Interviewer: The target is a DUF59 domain-containing protein from Lactobacillales, possibly just one domain of it: MSDSLNELPTEQQIMNERILEQLELVIDPELGIDIVNLGLVYQVEYREQNIAYVLMTLTTPACPLADIIFDEVDKAVKSLEEVDEVELELSFYPPWQPDRMSRYARIALGFSG

The starting binder is a nanobody: QVQLVQSGGGLVQAGGSLRLSCAASVRSDHFYEFGWYRQAPGKQRELVADIFSFGHIIYADSGKGRFTISRDNAKNTVYLQMNRLKPEDTAVYYCHAENILEPYDQAWGQGTQVTVSS

Folding the sequences together gives this model.
Amino acid sequence: MSDSLNELPTEQQIMNERILEQLELVIDPELGIDIVNLGLVYQVEYREQNIAYVLMTLTTPACPLADIIFDEVDKAVKSLEEVDEVELELSFYPPWQPDRMSRYARIALGFSG
Amino acid sequence: QVQLVQSGGGLVQAGGSLRLSCAASVRSDHFYEFGWYRQAPGKQRELVADIFSFGHIIYADSGKGRFTISRDNAKNTVYLQMNRLKPEDTAVYYCHAENILEPYDQAWGQGTQVTVSS
């Protein structure tokens, strides 16, 4: 990983941005806000063999909508022609907290920001 | 940790315009939510405008219709265009950045004074 500030992005970094952009299309059906703004995405990484790695969490471990969200993640990221497989990892460490939500999400959900 | 350098601002007559700039020193593999805030003497710092990484934008009511936030990703710079300025817009304006994936990676700019005379 490059430590140079404001350096032009590598191909992997460009792909990481595109993966994250696709994840913003995945809406939590209960909250109506995308999983990136909700702070559910911990890491994205474009890897060799056209694999997109996604590390994410859920607001609760027993989320009944998890399979729907995972399916939408797979579909959204595979819409990128450079991605053949999505490797989705679920983690509850660190535990999700509301302060991980973006300012946009907090305002959209009725918090003061 | 991200660092922010603000420019723009100054004295302008009511009805005038100013453009504020906030240049971020960021790692190319990190993505940030940016916001503009302002603080008038004796008041709490308040949100003016917010822009999320991929184009979600929020404007506070005080500047809605007059202020426009935008970003230039190639320059890692966020802007606040302020039109039809009023004396009540007089404040110190701050930009804020927060890493989307690592919220503790955040920073405030140094602040810039905007003074709108009647």

Numbering is sequential along each chain, without an antibody scheme. What does the site look like?

Designer: The structures are computed, and every effect on binding is a prediction model's judgment of the interface, with nothing measured. The target offers a helical stretch from Q13 to E24, a patch around V36, N37 and V41, and a largely helical segment from D99 to I107. The binder's CDR1 and CDR2 reach the first stretch and the last, CDR3 touches target V41 and R100, and binder E33, Y37, L47 and D50 gather around target R103.

Interviewer: What happens with S28I and E33Y, both in CDR1?

Designer: Predicted affinity falls sharply. Binder S28 hydrogen-bonds to target Q13, and binder E33 to the backbone of target R103 and Y104. The variant cannot be placed reliably. Losing those polar anchors may be why, but their effects cannot be separated.

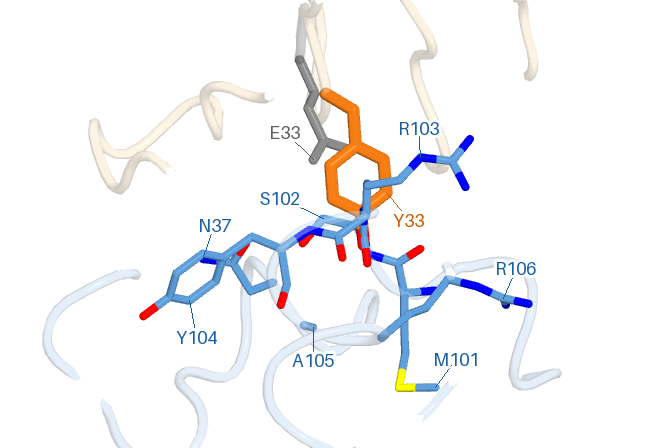
E33Y is laid onto the earlier pose near target S102, R103 and Y104, with the old side chain gray, the new one orange and target residues blue. Dashes in these pictures mark polar contacts in a single prediction; a bond that most other predictions lack is treated as absent in the text.

Interviewer: And F31L alone, in the same loop?

Designer: It is predicted to be very damaging. Binder F31 lies against target E17 and L20, and with leucine no dependable binding mode emerges. Leucine is also hydrophobic, so the ring's size or flat shape probably matters.

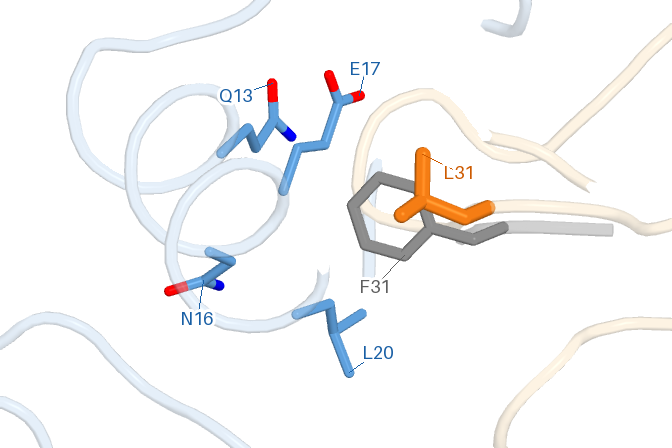
F31L is shown beside target Q13, N16, E17 and L20.

Interviewer: How about I58F in CDR2 with P103K in CDR3?

Designer: This variant is predicted to bind far more tightly and becomes the working design. Binder F58 keeps isoleucine's contact with target I107 but leaves Y104. Where proline only rests against target R100, lysine also hydrogen-bonds to the backbone of R100 and M101, despite the like charge of target R106 nearby. The pose shifts, and binder D50 gains a salt bridge to target R103, so neither mutation can claim the gain alone.

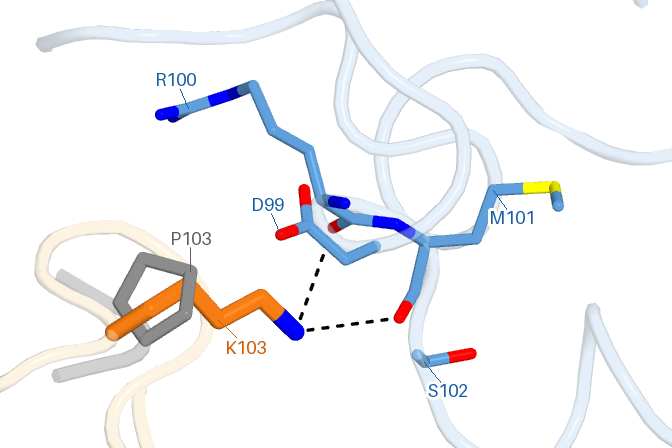
P103K is shown with target D99, R100, M101 and S102.

Interviewer: What do I100V and E102P do in CDR3?

Designer: They lower predicted affinity steeply. Binder I100 sits against target V36 and S102, while binder E102 has no lasting partner. The variant's placement is uncertain. Valine may be too short, or proline may distort the loop.

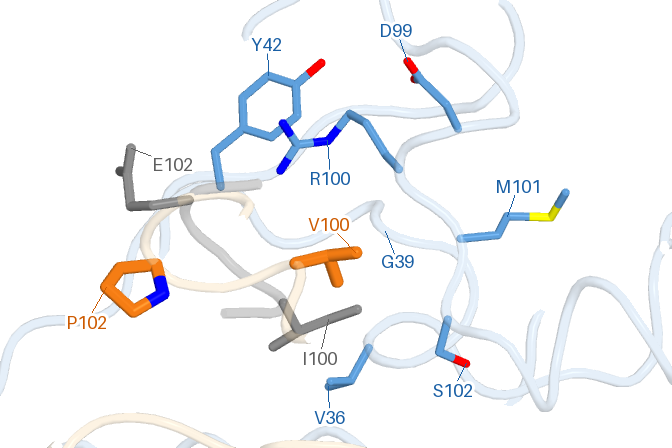
I100V and E102P are shown near target V36, R100 and S102.

Interviewer: What about F54N in CDR2?

Designer: Predicted affinity falls. Binder F54 only grazes target E21 in the working design. Asparagine settles against target E24, and binder F52 gains contact with target S102 as binder I100 loses it. These exchanges do not clearly explain the drop.

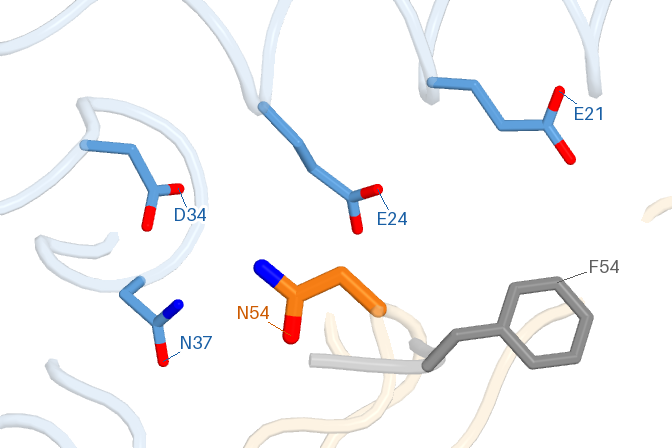
F54N is shown among target E21, E24, D34 and N37.

Interviewer: And E98P with L101V, in CDR3?

Designer: The pair is predicted to be severely damaging. Binder E98 forms a salt bridge with target R103, and binder L101 touches target V41. The variant has no trustworthy pose. Proline removes the charge and constrains the backbone, a plausible cause, though valine changes alongside it.

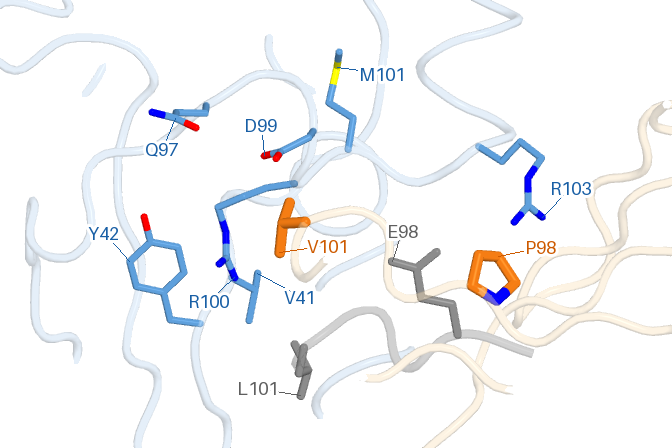
L101V and E98P are laid onto the earlier pose near target V41, R100 and R103.

Interviewer: How does H30Y in CDR1 fare with K103D in CDR3?

Designer: Binding is predicted to be much weaker, and the model cannot settle on a complex. Binder H30 rests against target E17. Aspartate cannot donate lysine's hydrogen bonds to the backbone of target R100 and M101, which may matter, but the bulkier tyrosine could also contribute.

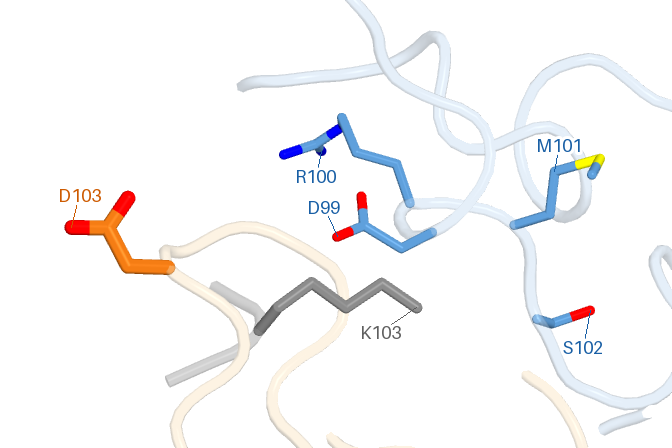
K103D is shown beside target D99, R100, M101 and S102.

Interviewer: What does S53G do in CDR2?

Designer: Predicted affinity rises, and it joins the working design. Serine's hydrogen bond to target E24 goes, and glycine hardly reaches that residue, but the backbone of binder F54 bonds to it instead. Glycine's flexibility may let the loop approach more comfortably.

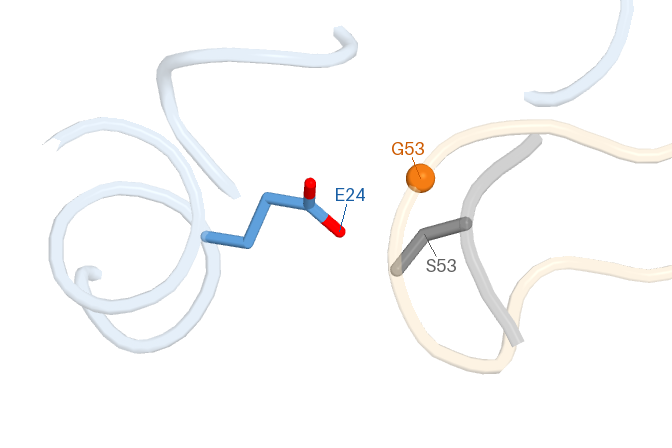
S53G is shown next to target E24.

Interviewer: And L101A with K103R, in CDR3?

Designer: The variant is predicted to bind more weakly. Alanine loses leucine's contact with target V41 and only brushes target R100. Arginine bonds to the backbone of target D99 instead of R100 and M101, still near R106. Binder F31 also trades target N16, E17 and V44 for V41, so keeping the positive charge does not preserve the arrangement.

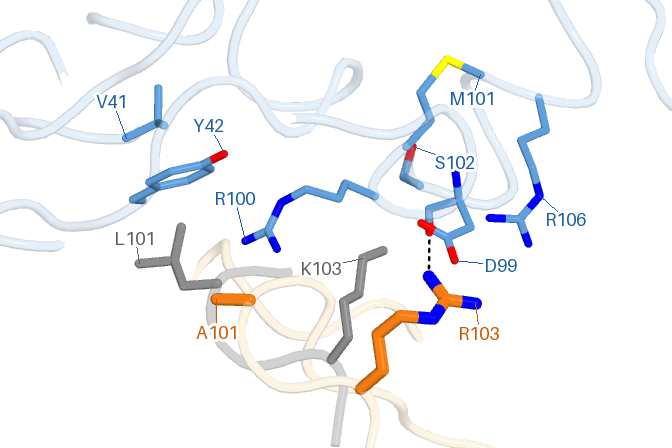
K103R and L101A are shown near target V41, D99, R100 and R106.

Interviewer: What comes of D29L in CDR1 and F52T in CDR2?

Designer: They are predicted to be advantageous, and both enter the working design. Binder D29 sits close to the like-charged target E17. Leucine has no stable partner, but presumably relieves that repulsion, and binder S28 now hydrogen-bonds to E17. At binder position 52, threonine touches target Y104, where phenylalanine touches V36 and N37. Either mutation could be responsible.

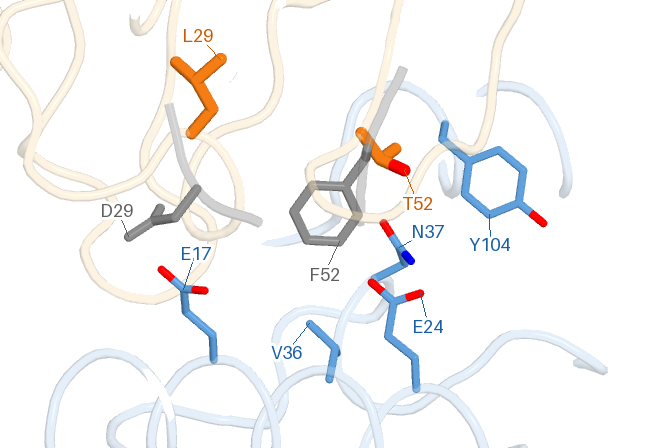
F52T and D29L are shown with target E17, V36, N37 and Y104.

Interviewer: How about E33G in CDR1 with F54K in CDR2?

Designer: Predicted affinity drops a long way. Glycine gives up glutamate's hydrogen bonds to the backbone of target R103 and Y104. Lysine bonds to the backbone of target E24 but loses phenylalanine's contacts with L20 and E21. New links from binder E98 to target R103 and R106 apparently cannot compensate.

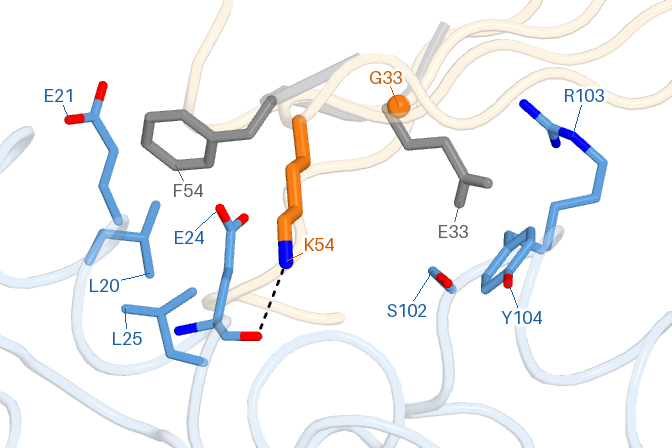
F54K and E33G are shown near target L20, E24, R103 and Y104.

Interviewer: And F54R in CDR2 with K103Y in CDR3?

Designer: Together they are predicted to be highly damaging. Arginine makes a salt bridge with target E24 but lets go of L20 and E21. Binder K103, which in the working design pairs with target D99, becomes a tyrosine that scarcely reaches target R100. Gaining a salt bridge in one place need not repay losses elsewhere.

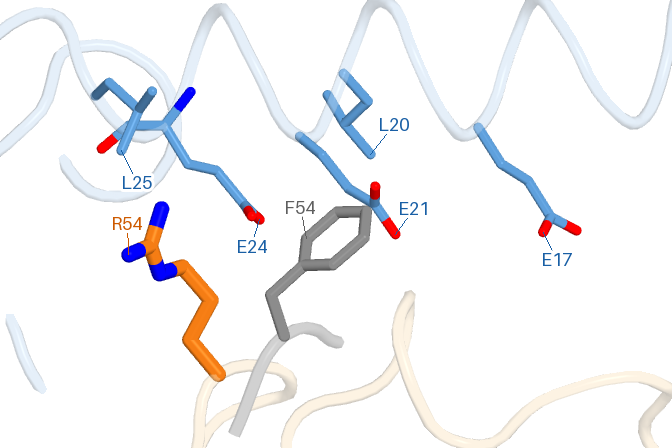
F54R is shown beside target L20, E21 and E24.

Interviewer: What happens with F58M in CDR2 and H96E in CDR3?

Designer: Predicted affinity falls. Methionine keeps target I107 and adds Y104. Histidine's hydrogen bond to target R103 becomes a salt bridge, and binder E98 forms one too. The contacts look favorable and leave the loss unexplained, though crowding acidic groups together could carry a cost.

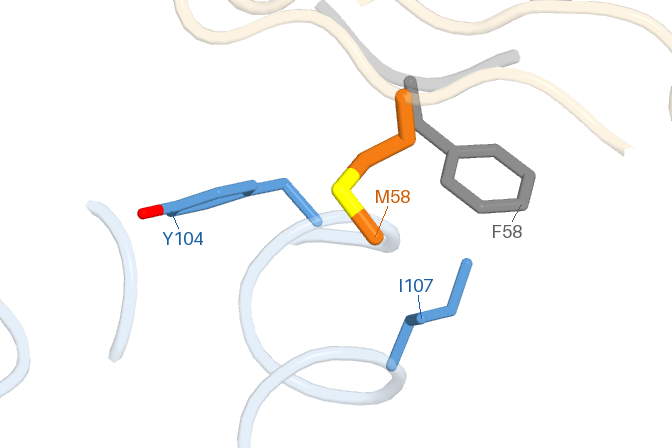
F58M is shown with target Y104 and I107.

Interviewer: And S28R in CDR1 with H56T in CDR2?

Designer: Weaker binding is predicted. Arginine replaces serine's hydrogen bond to target E17 with a salt bridge and reaches target D3, while threonine retains histidine's contact with target Y104. Nothing in these contacts accounts for the decline.

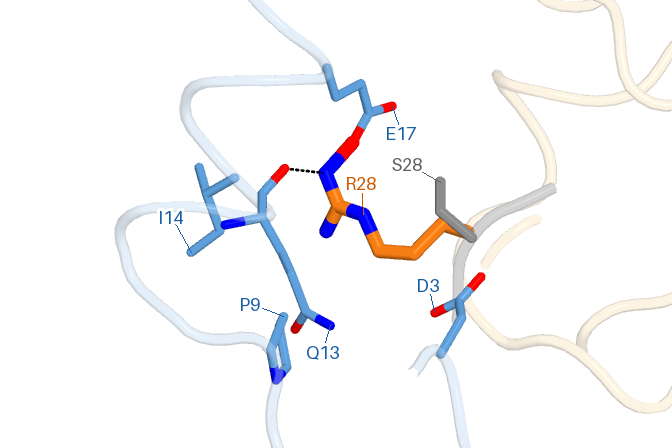
S28R is shown near target D3, Q13 and E17.

Interviewer: What about F54N together with H56L, in CDR2?

Designer: The pair is predicted to bind more tightly and is carried into the working design. Asparagine gives up target L20 and E21, stays against E24 and hydrogen-bonds to N37. Leucine takes over histidine's contact with target Y104. Binder H30 now reaches target L20, and binder R27 bonds to the backbone of target S4 and E7. F54N alone is unfavorable in the earlier design, so the difference may come from L56 or from the mutations adopted in between.

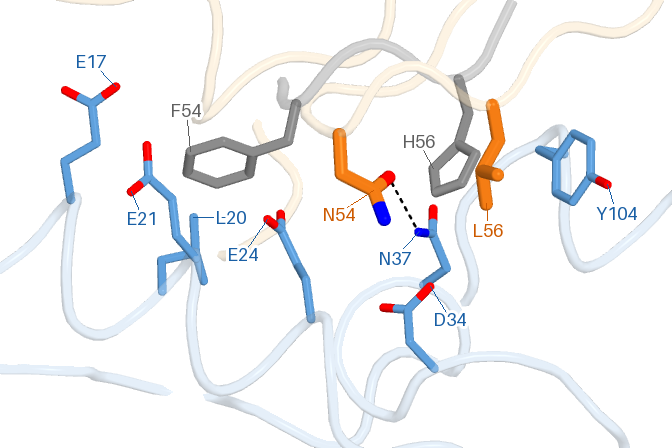
F54N and H56L are shown with target E24, N37 and Y104.

Interviewer: How do G35D in CDR1 and L101V in CDR3 fare?

Designer: They are predicted to be tolerated, with no clear gain, so the working design stays. Aspartate forms a salt bridge with target R103, which glycine hardly touches. Valine loses leucine's contacts with target L20 and V41, while its backbone bonds to target R100. Gains and losses may cancel. This also suggests that proline is the greater problem in the E98P and L101V pair, although the backgrounds differ.

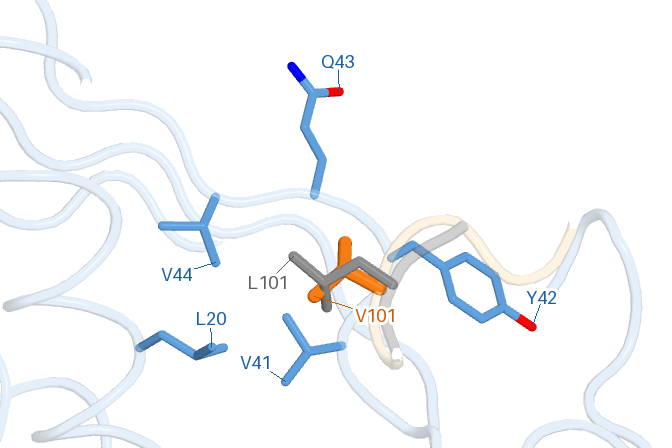
L101V is shown near target L20, V41 and V44.

Interviewer: And F58I, restoring the original CDR2 residue?

Designer: Predicted affinity is essentially unchanged, and the working design keeps phenylalanine. Isoleucine touches target Y104 as well as I107, while binder D50 and H96 lose their polar bonds to target R103. Either hydrophobic residue seems adequate here, which hints that P103K supplies much of the gain in its pairing with I58F.

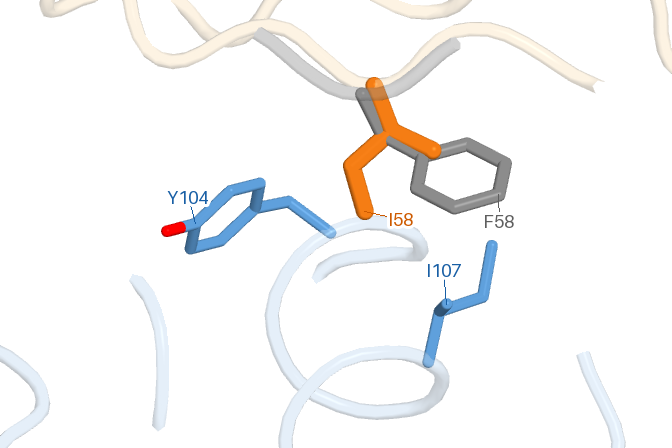
F58I is shown beside target Y104 and I107.

Interviewer: What do F34W in CDR1 and T52I in CDR2 do?

Designer: They are predicted to be damaging. Binder F34 only skims target R103, and tryptophan finds no consistent partner. Isoleucine keeps threonine's contacts with target N37 and Y104, but binder N54 loses target E24 and N37. The added bulk may displace the loop.

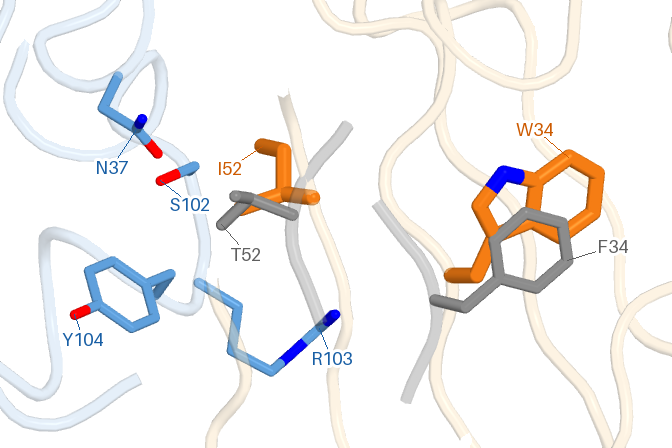
T52I and F34W are shown near target N37, R103 and Y104.

Interviewer: And D50Y with F58I, in CDR2?

Designer: Predicted affinity plunges. Tyrosine still lies against target R103 but cannot make aspartate's salt bridge, and binder R27 loses target S4, L5 and E7. Isoleucine again touches target Y104 and I107. Since F58I alone is tolerated, D50Y is the likely cause. That tolerated variant also lacks the salt bridge, so tyrosine's bulk may matter as much as the missing charge.

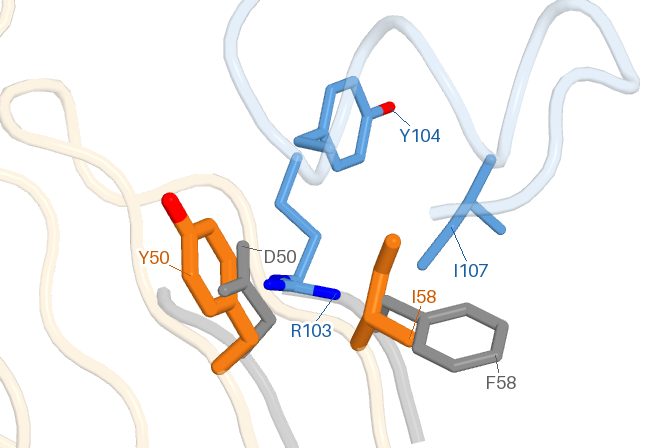
D50Y and F58I are shown with target R103, Y104 and I107.

Interviewer: Which design comes out best overall?

Designer: The one carrying D29L, F52T, S53G, F54N, H56L, I58F and P103K. It is predicted to bind far more tightly than the start, with a confidently modelled interface: QVQLVQSGGGLVQAGGSLRLSCAASVRSLHFYEFGWYRQAPGKQRELVADITGNGLIFYADSGKGRFTISRDNAKNTVYLQMNRLKPEDTAVYYCHAENILEKYDQAWGQGTQVTVSS

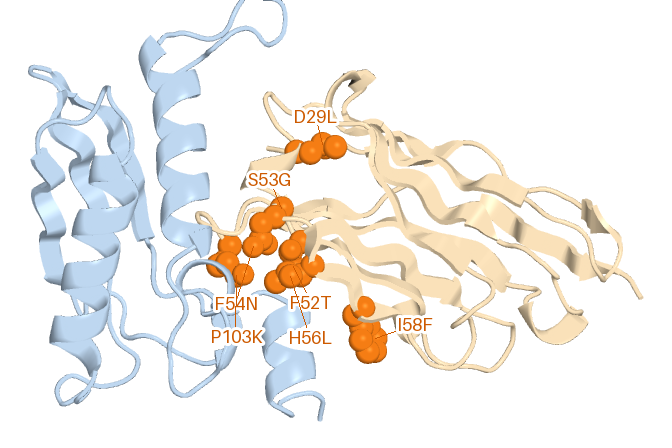
The whole final complex is shown with the target pale blue, the binder pale orange and side chains that differ from the start as orange spheres.

Interviewer: So what does this target want from a binder?

Designer: The predictions favor an acidic, polar cradle for target R103, built from binder E33, Y37, D50, H96 and E98. Extra acids there bring no evident benefit in the combinations tried. They also favor lysine at binder position 103, which reaches the backbone of target R100 and M101.

Against the target's N16 to E24 stretch, the preferred arrangement has an aromatic binder F31, with H30 and S28 making hydrogen bonds and no acid at position 29. Binder R27 holds the target's N-terminal loop. In CDR2, the predictions favor compact T52, G53 and N54 in combination with L56 against target Y104, plus phenylalanine or isoleucine at position 58 against target I107. Binder I100 and L101 supply hydrophobic contact with target V36, L20 and V41.

The changes to avoid, on these predictions, are leucine at binder position 31 and tyrosine at 50. With less certainty, because they come in pairs, the same goes for replacing binder E33 or K103, putting proline at 98 or 102, and adding long basic side chains at 28 or 54 opposite the target's glutamates.